# A nanobody against a Kordiimonas response regulator receiver domain

The starting design is a nanobody (VHH) modelled against a response regulator receiver domain-containing protein from Kordiimonas. The structures and effects described here are computed predictions, unverified by experiment.

Target sequence: MTLNICLIEDDPTIRKALSKVLEREGHFVAVCSNGREGLNIASSRPFDLVITDIIMPEVEGIEVIQKLRQHQPDLRIIAMSGGGRVGNTDFLEIAKSIGAHEVLYKPVTRTEVMQAIERCMAQ

Starting design: EVQLVESGGGLVQAGGSLRLSCAASGSTFNILMMGWYRQAPGKQRVVVASIFNDGSPFYSNSVKGRFTISRDNAKNTVYLQMNSLKPEDTAVYYCWLLNRGGELYWGQGTQVTVSS

In silico complex, binder last:
Amino acid sequence: MTLNICLIEDDPTIRKALSKVLEREGHFVAVCSNGREGLNIASSRPFDLVITDIIMPEVEGIEVIQKLRQHQPDLRIIAMSGGGRVGNTDFLEIAKSIGAHEVLYKPVTRTEVMQAIERCMAQ
Amino acid sequence: EVQLVESGGGLVQAGGSLRLSCAASGSTFNILMMGWYRQAPGKQRVVVASIFNDGSPFYSNSVKGRFTISRDNAKNTVYLQMNSLKPEDTAVYYCWLLNRGGELYWGQGTQVTVSS
Repeated sequence: MTLNICLIEDDPTIRKALSKVLEREGHFVAVCSNGREGLNIASSRPFDLVITDIIMPEVEGIEVIQKLRQHQPDLRIIAMSGGGRVGNTDFLEIAKSIGAHEVLYKPVTRTEVMQAIERCMAQ
Repeated sequence: EVQLVESGGGLVQAGGSLRLSCAASGSTFNILMMGWYRQAPGKQRVVVASIFNDGSPFYSNSVKGRFTISRDNAKNTVYLQMNSLKPEDTAVYYCWLLNRGGELYWGQGTQVTVSS
């Protein structure tokens, strides 16, 4: 299936790599480098999915999830966090508790990203 | 640095109520959200409830409708009102605070025991 995806990621290398993976899978991807830009674009037109980093460089992603869940209850949200998987569990549990549908621990593989999208959209 | 002090735990019969408090002190000017998690013996800790600085609350499904989180911004204090308590609510309850810089702080915990 083809999705309209908003990708919010402040690291330009990660943003470019992820957008290429998603486009290769047949999705339309709008890229954003910070939470404010992401909220503006996600509010200006419909998306099926938002993928957002939590830290950009502050924890802007937590507020992004809060605001998107308040205003767009049908929008699917995947949260990403960097660092070691053990060390970032608390941020991702917080993100899930406020409405993120799936979580990803960076660094991510293509397979992990595609599986997370499949689980997120099946909900 | 931030310090969190929990209070209000104790022993209560099933169906009863408790109110937990958590006061934050230190560098508290940049708080994004505060909340509670709990850990029962031999189990992993789970987020119970959280509240953003603007007062927006979130609850786990296991406590929704029974627990209420609230915040006094003037005192940098968060409260957890726990009603209709069940034996499965028995756990150590920990306060946590997330600031906008991404620093996450934890309290030392308060024991809640619900007898049948």

Residues are numbered sequentially along each chain, without an antibody numbering scheme.

The nanobody lies across two helical stretches of the target and a neighboring loop. On one side, binder Leu32 rests on target Val59, Ile62 and Glu63, while binder Arg100 makes a backbone hydrogen bond with Val59 and a salt bridge with Glu63. Binder Asp54 and Ser56 hydrogen-bond to target Gln66, and binder Phe52 bridges Ile62, Gln66 and Ile98.

On the other side, binder Met33, Trp96 and Leu104 gather around target Ile94, and binder Phe58 covers Ile98. The framework also takes part: Val47 meets target Glu93 and Ser97, Trp106 lies against Asp90, and Arg45 forms a salt bridge with Asp90.

Each variant is built on and compared with the reference, the best design up to that point.

## L104E

L104E is predicted to make the nanobody bind the target worse. In the reference, this CDR3 leucine lies against target Asp90 and Ile94. The variant cannot be placed with confidence, but glutamate would plausibly repel the aspartate and cover the isoleucine poorly. Leucine stays.

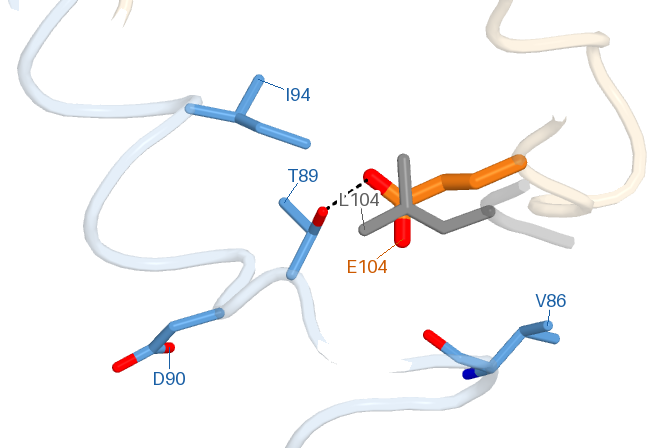
L104E beside target Asp90 and Ile94, with the old side chain in gray, the new one in orange and target residues in blue. The close-ups each come from a single predicted structure, whose polar contacts are dashed; the text goes by what most predictions agree on, which may be fewer bonds.

## L98Q

The predicted grip of the L98Q variant loosens sharply. Binder Leu98, in CDR3, only grazes target Ile62 and Phe91, yet no reliable binding mode emerges with glutamine. A polar amide may be costly in these nonpolar surroundings, and the mutation is dropped.

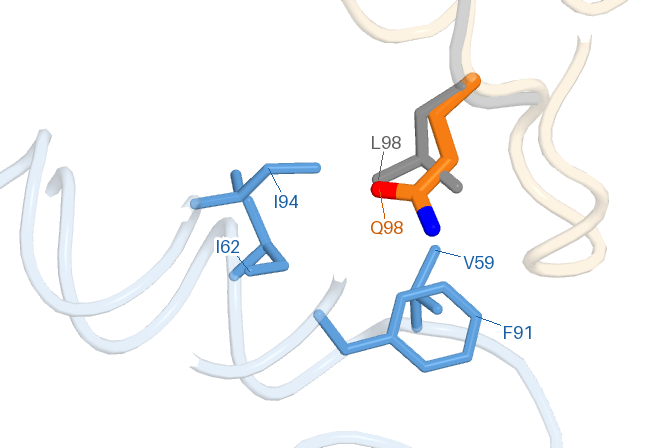
L98Q, laid onto the earlier design's pose, near target Val59, Ile62, Phe91 and Ile94.

## G101S

G101S renders the nanobody more potent in predicted binding. The CDR3 glycine has no lasting contact with the target, while serine brushes target Glu58. So light a touch hardly explains the gain, and serine may also restrict the loop's flexibility. This variant becomes the reference.

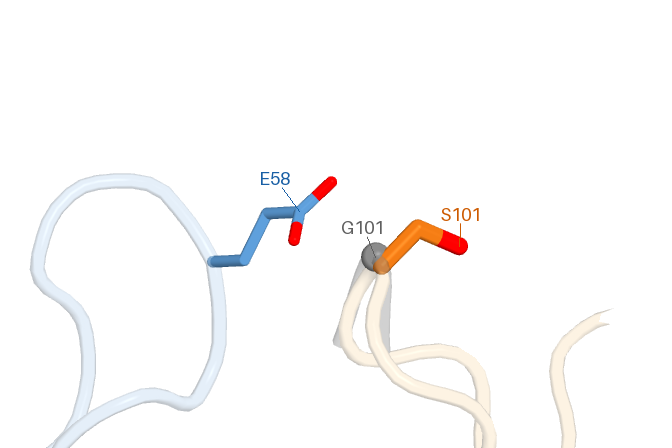
G101S near target Glu58.

## R100N and L104G

Together, R100N and L104G are expected to make binding much worse. In the reference CDR3, Arg100 bonds to the backbone of target Val59 and pairs with Glu63, while Leu104 rests on target Asp90. The variant's placement is uncertain. Asparagine lacks the charge for a salt bridge and glycine has no side chain to pack, so either could be responsible. Neither is kept.

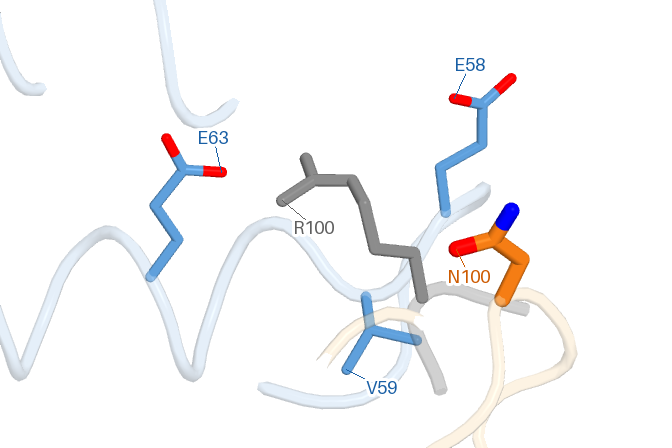
R100N near target Glu58, Val59 and Glu63.

## M33T and F52W

With M33T and F52W, the modelled grip slackens greatly. Met33 in CDR1 normally covers target Ile94, and Phe52 in CDR2 spans target Ile62, Gln66 and Ile98. The model finds no convincing pose for the variant. Threonine may fall short and tryptophan may crowd the site, but their effects cannot be separated. Both are discarded.

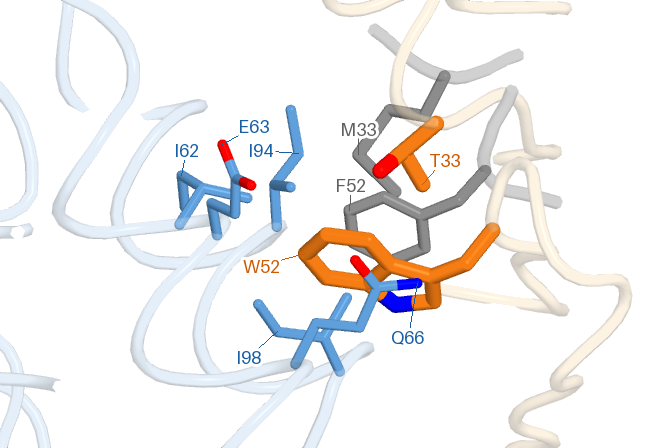
M33T and F52W among target Ile62, Gln66, Ile94 and Ile98.

## S50T

S50T leaves the nanobody far less potent in predicted binding. Ser50 in CDR2 makes only glancing contact with target Ile98, and the threonine variant has no dependable pose. The contacts do not explain so large a loss, though there may be no room for an added methyl branch. Serine is retained.

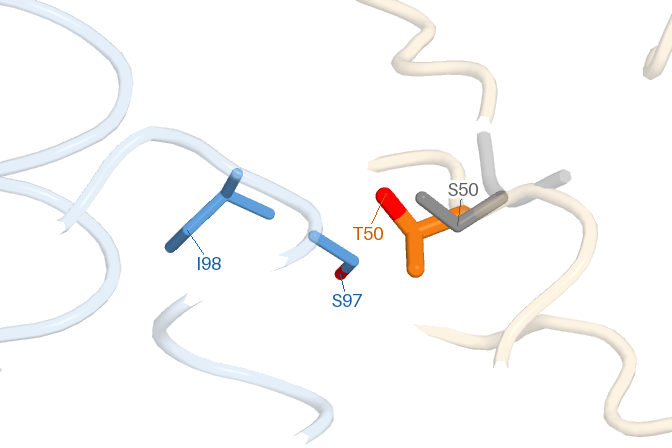
S50T near target Ser97 and Ile98.

## F58R and L98F

The pair F58R and L98F is predicted to make binding much worse. In this reference, Phe58 of CDR2 leans on target Gln66 and Ile98, and binder Leu98 sits against target Phe91. How the variant docks is unresolved. Charge near a nonpolar patch and extra bulk in CDR3 are both possible causes, and the reference is unchanged.

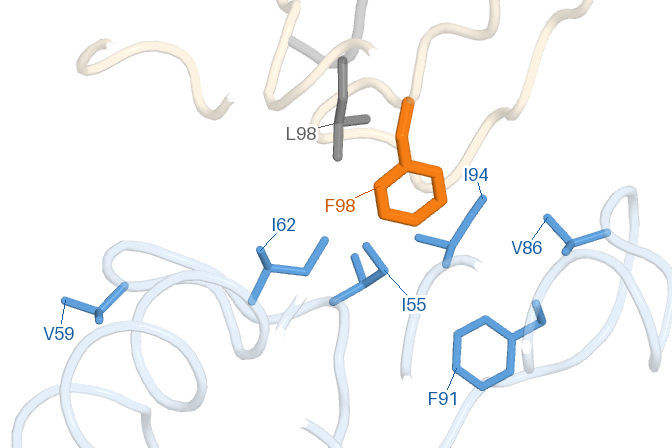
L98F near target Val59, Ile62, Phe91 and Ile94.

## L98V and L104Y

The computed grip of the variant carrying L98V and L104Y loosens markedly. The two CDR3 leucines contact target Phe91 and Asp90, respectively, and replacing them leaves no trustworthy pose. Valine shortens one side chain while tyrosine enlarges the other, which suggests that shape matters as well as hydrophobicity. Both leucines remain.

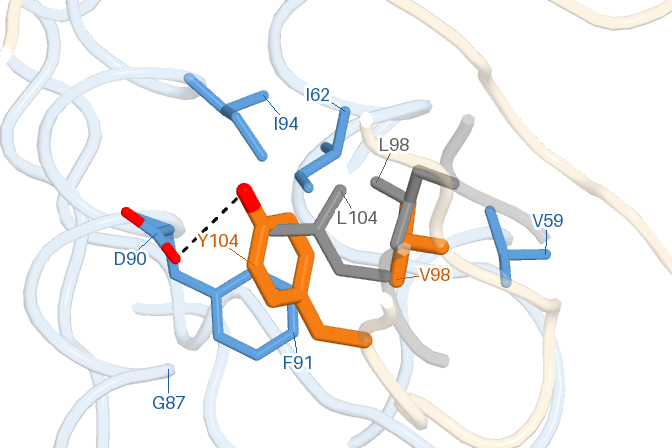
L98V and L104Y near target Asp90, Phe91 and Ile94.

## F58N and G102R

F58N with G102R leaves predicted binding potency about the same. At binder position 58, asparagine keeps the contact with target Ile98 but gives up the one with Gln66. In CDR3, Gly102 only skims target Val59 and Phe91, whereas arginine lies along Ile55 and hydrogen-bonds to the backbone of Pro57. The mutations may offset each other or may each do little. The pair is not adopted.

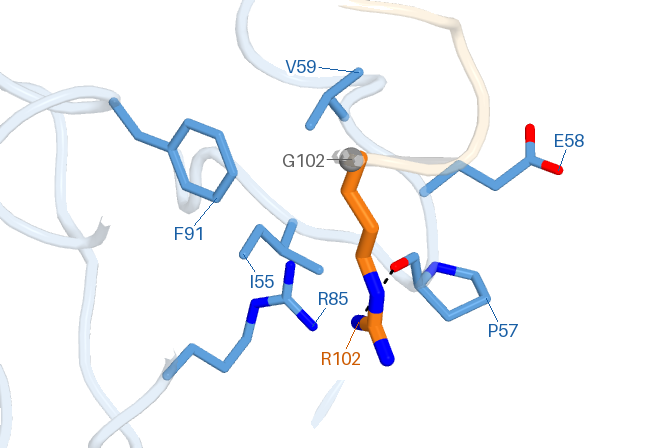
G102R near target Ile55, Pro57, Val59 and Phe91.

## R100L

R100L is expected to make the nanobody bind far worse. The reference arginine ties CDR3 to the backbone of target Val59 and the carboxylate of Glu63, and the leucine variant cannot be positioned reliably. Leucine could in principle keep the backbone bond but cannot form the salt bridge. As with the earlier asparagine, losing the positive charge is a likely cause, and arginine stays.

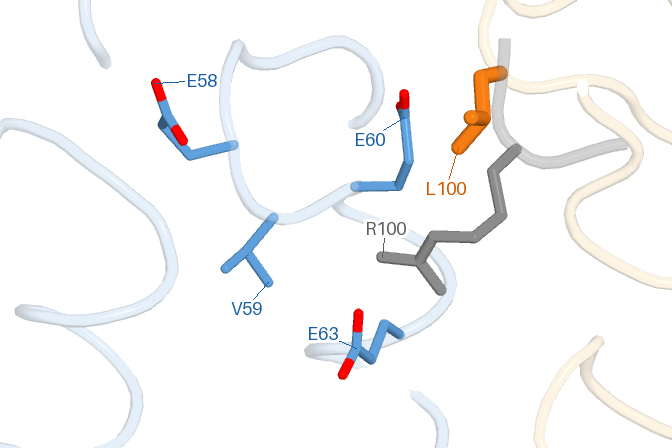
R100L near target Val59 and Glu63.

## M33S

The modelled grip of the M33S variant weakens severely. Binder Met33 reaches target Ile94 with a long, nonpolar side chain, and with serine the complex has no well-defined arrangement. This variant and the threonine one both suggest that a short hydroxyl side chain cannot supply that cover. Methionine is kept.

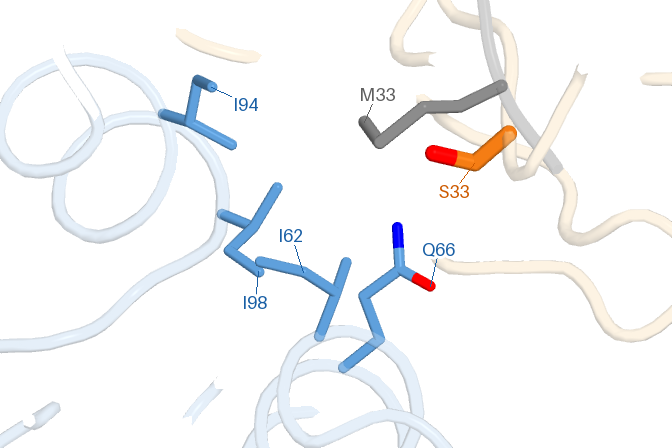
M33S near target Ile62, Ile94 and Ile98.

## F58N and N99Q

F58N combined with N99Q renders the nanobody more potent in predicted binding. Binder Asn58 again holds target Ile98 without the phenylalanine's contact with Gln66. At position 99 in CDR3, asparagine and glutamine both just graze target Val59. These contacts do not account for the gain, and neither mutation is tested alone, so the credit goes to the pair. Both enter the reference.

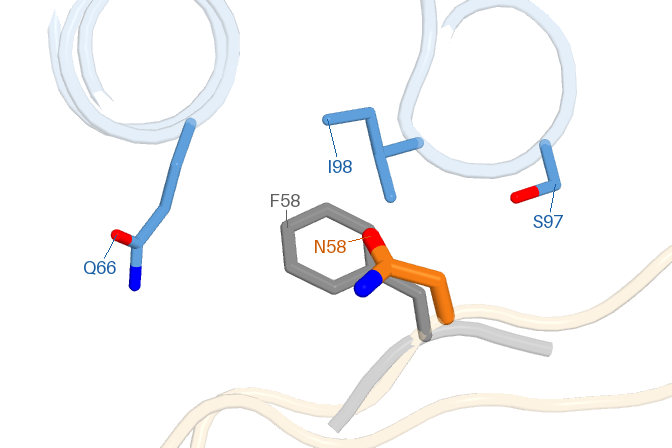
F58N near target Gln66, Ser97 and Ile98.

## L98F

On its own, L98F is predicted to make binding much worse. Binder Leu98 now lightly touches target Val59, Phe91 and Ile94, whereas phenylalanine presses against Ile62, Phe91 and Ile94. The fuller contact may come at the cost of crowding or a shifted CDR3. With the glutamine and valine variants, this suggests a site closely matched to leucine, which is retained.

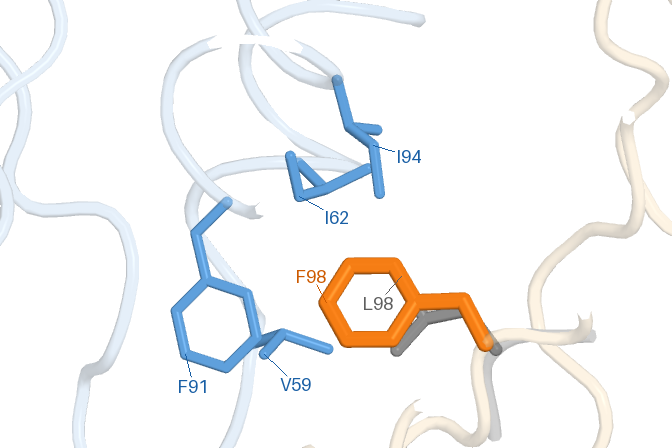
L98F among target Val59, Ile62, Phe91 and Ile94.

## G102Y

The predicted grip of the G102Y variant loosens. Binder Gly102 sits at the edge of contact with target Val59, Val86 and Phe91. Tyrosine reaches much farther, hydrogen-bonding to the backbone of target Ile54, Gly61 and Ile62 and packing against Ile54, Ile55, Glu60, Ile62 and Phe91. These added contacts do not explain the loss, though fitting the ring may strain the loops. Tyrosine is not kept.

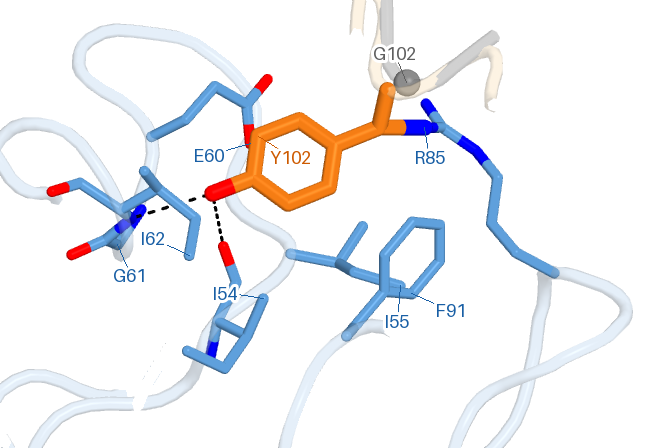
G102Y among target Ile54, Ile55, Gly61, Ile62 and Phe91.

## F52Y

F52Y renders the nanobody much less potent in computed binding. Binder Phe52 fits against target Ile62, Gln66 and Ile98, and adding a hydroxyl leaves the docking uncertain. Like the tryptophan tried earlier, tyrosine is larger and carries a polar group, which this site may be unable to accommodate. Phenylalanine stays.

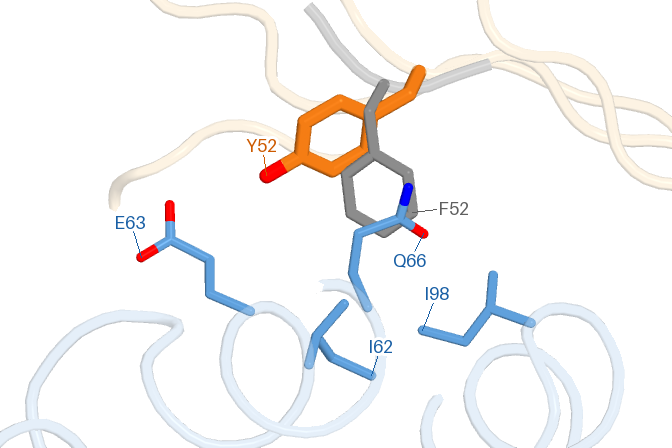
F52Y near target Ile62, Gln66 and Ile98.

## W96V

W96V is expected to make the nanobody bind worse. The CDR3 tryptophan rests on target Ile94, while valine makes no sustained contact with the target. Binder Leu104 also loses its contact with Ile94, so the large ring probably both covers the isoleucine and supports its neighbor. Tryptophan is retained.

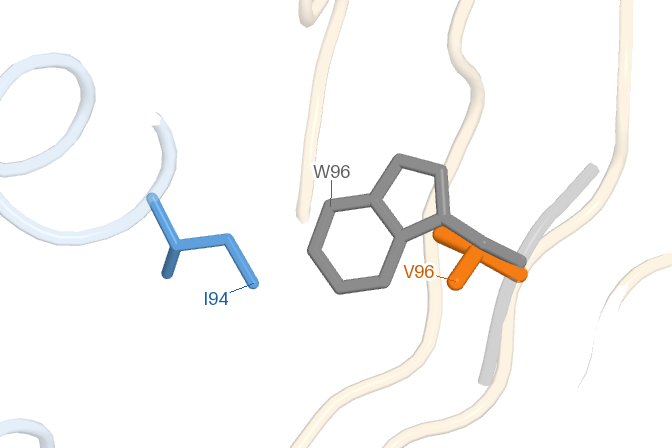
W96V near target Ile94.

## G102A

The modelled grip of the G102A variant tightens. Binder Gly102 skims target Val59, Val86 and Phe91, and alanine is similarly light against Ile55, Val59 and Phe91. A methyl group may steady the loop and fill a little nonpolar space without having to accommodate the bulk of arginine or tyrosine. The variant becomes the reference.

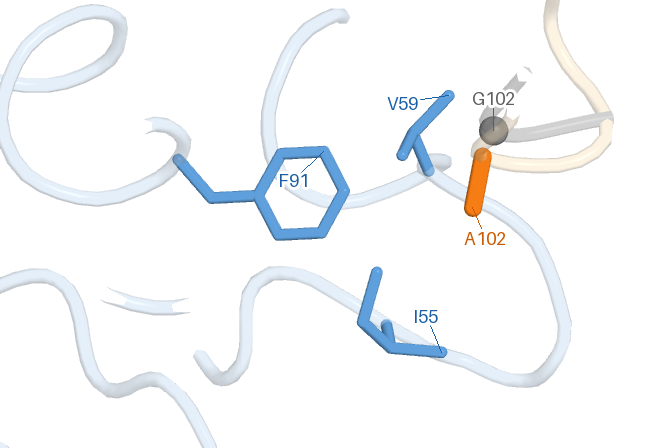
G102A near target Ile55, Val59 and Phe91.

## The final design

The best design carries F58N, N99Q, G101S and G102A. It is predicted to bind far better than the starting design, with moderate confidence in the modelled interface.

Final sequence: EVQLVESGGGLVQAGGSLRLSCAASGSTFNILMMGWYRQAPGKQRVVVASIFNDGSPNYSNSVKGRFTISRDNAKNTVYLQMNSLKPEDTAVYYCWLLQRSAELYWGQGTQVTVSS

Most of the original contacts persist, and binder Leu98 now rests on target Val59. The salt bridge from binder Arg45 and the hydrogen bond from binder Ser56 no longer feature among the main contacts.

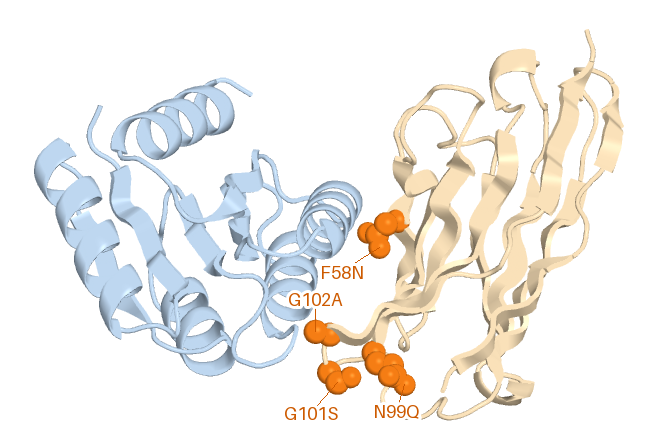
The final complex, with the target in pale blue, the binder in pale orange and the side chains that differ from the start as orange spheres.

## What this target wants from a binder

The predictions favor closely fitted nonpolar side chains over target Ile62, Phe91, Ile94 and Ile98. On the binder, that means a long methionine at 33, an unsubstituted phenyl ring at 52, a large tryptophan at 96, and leucines at 98 and 104. They also favor arginine at 100, bonded to the backbone of target Val59 and paired with Glu63. Binder Leu32, Val47, Asp54 and Trp106 keep contacts in the final design, but their side-chain preferences are untested.

The predicted gains come from modest changes around this core: serine at binder position 101, alanine at 102, and asparagine at 58 together with glutamine at 99.

The models argue against shortening binder residues 33 or 96, enlarging 50 or 52, putting a polar or aromatic side chain at 98, removing the charge at 100, or placing an acid at 104 beside target Asp90. Added contact is a poor guide here, since Phe98 and Tyr102 both touch the target more extensively and both weaken predicted binding.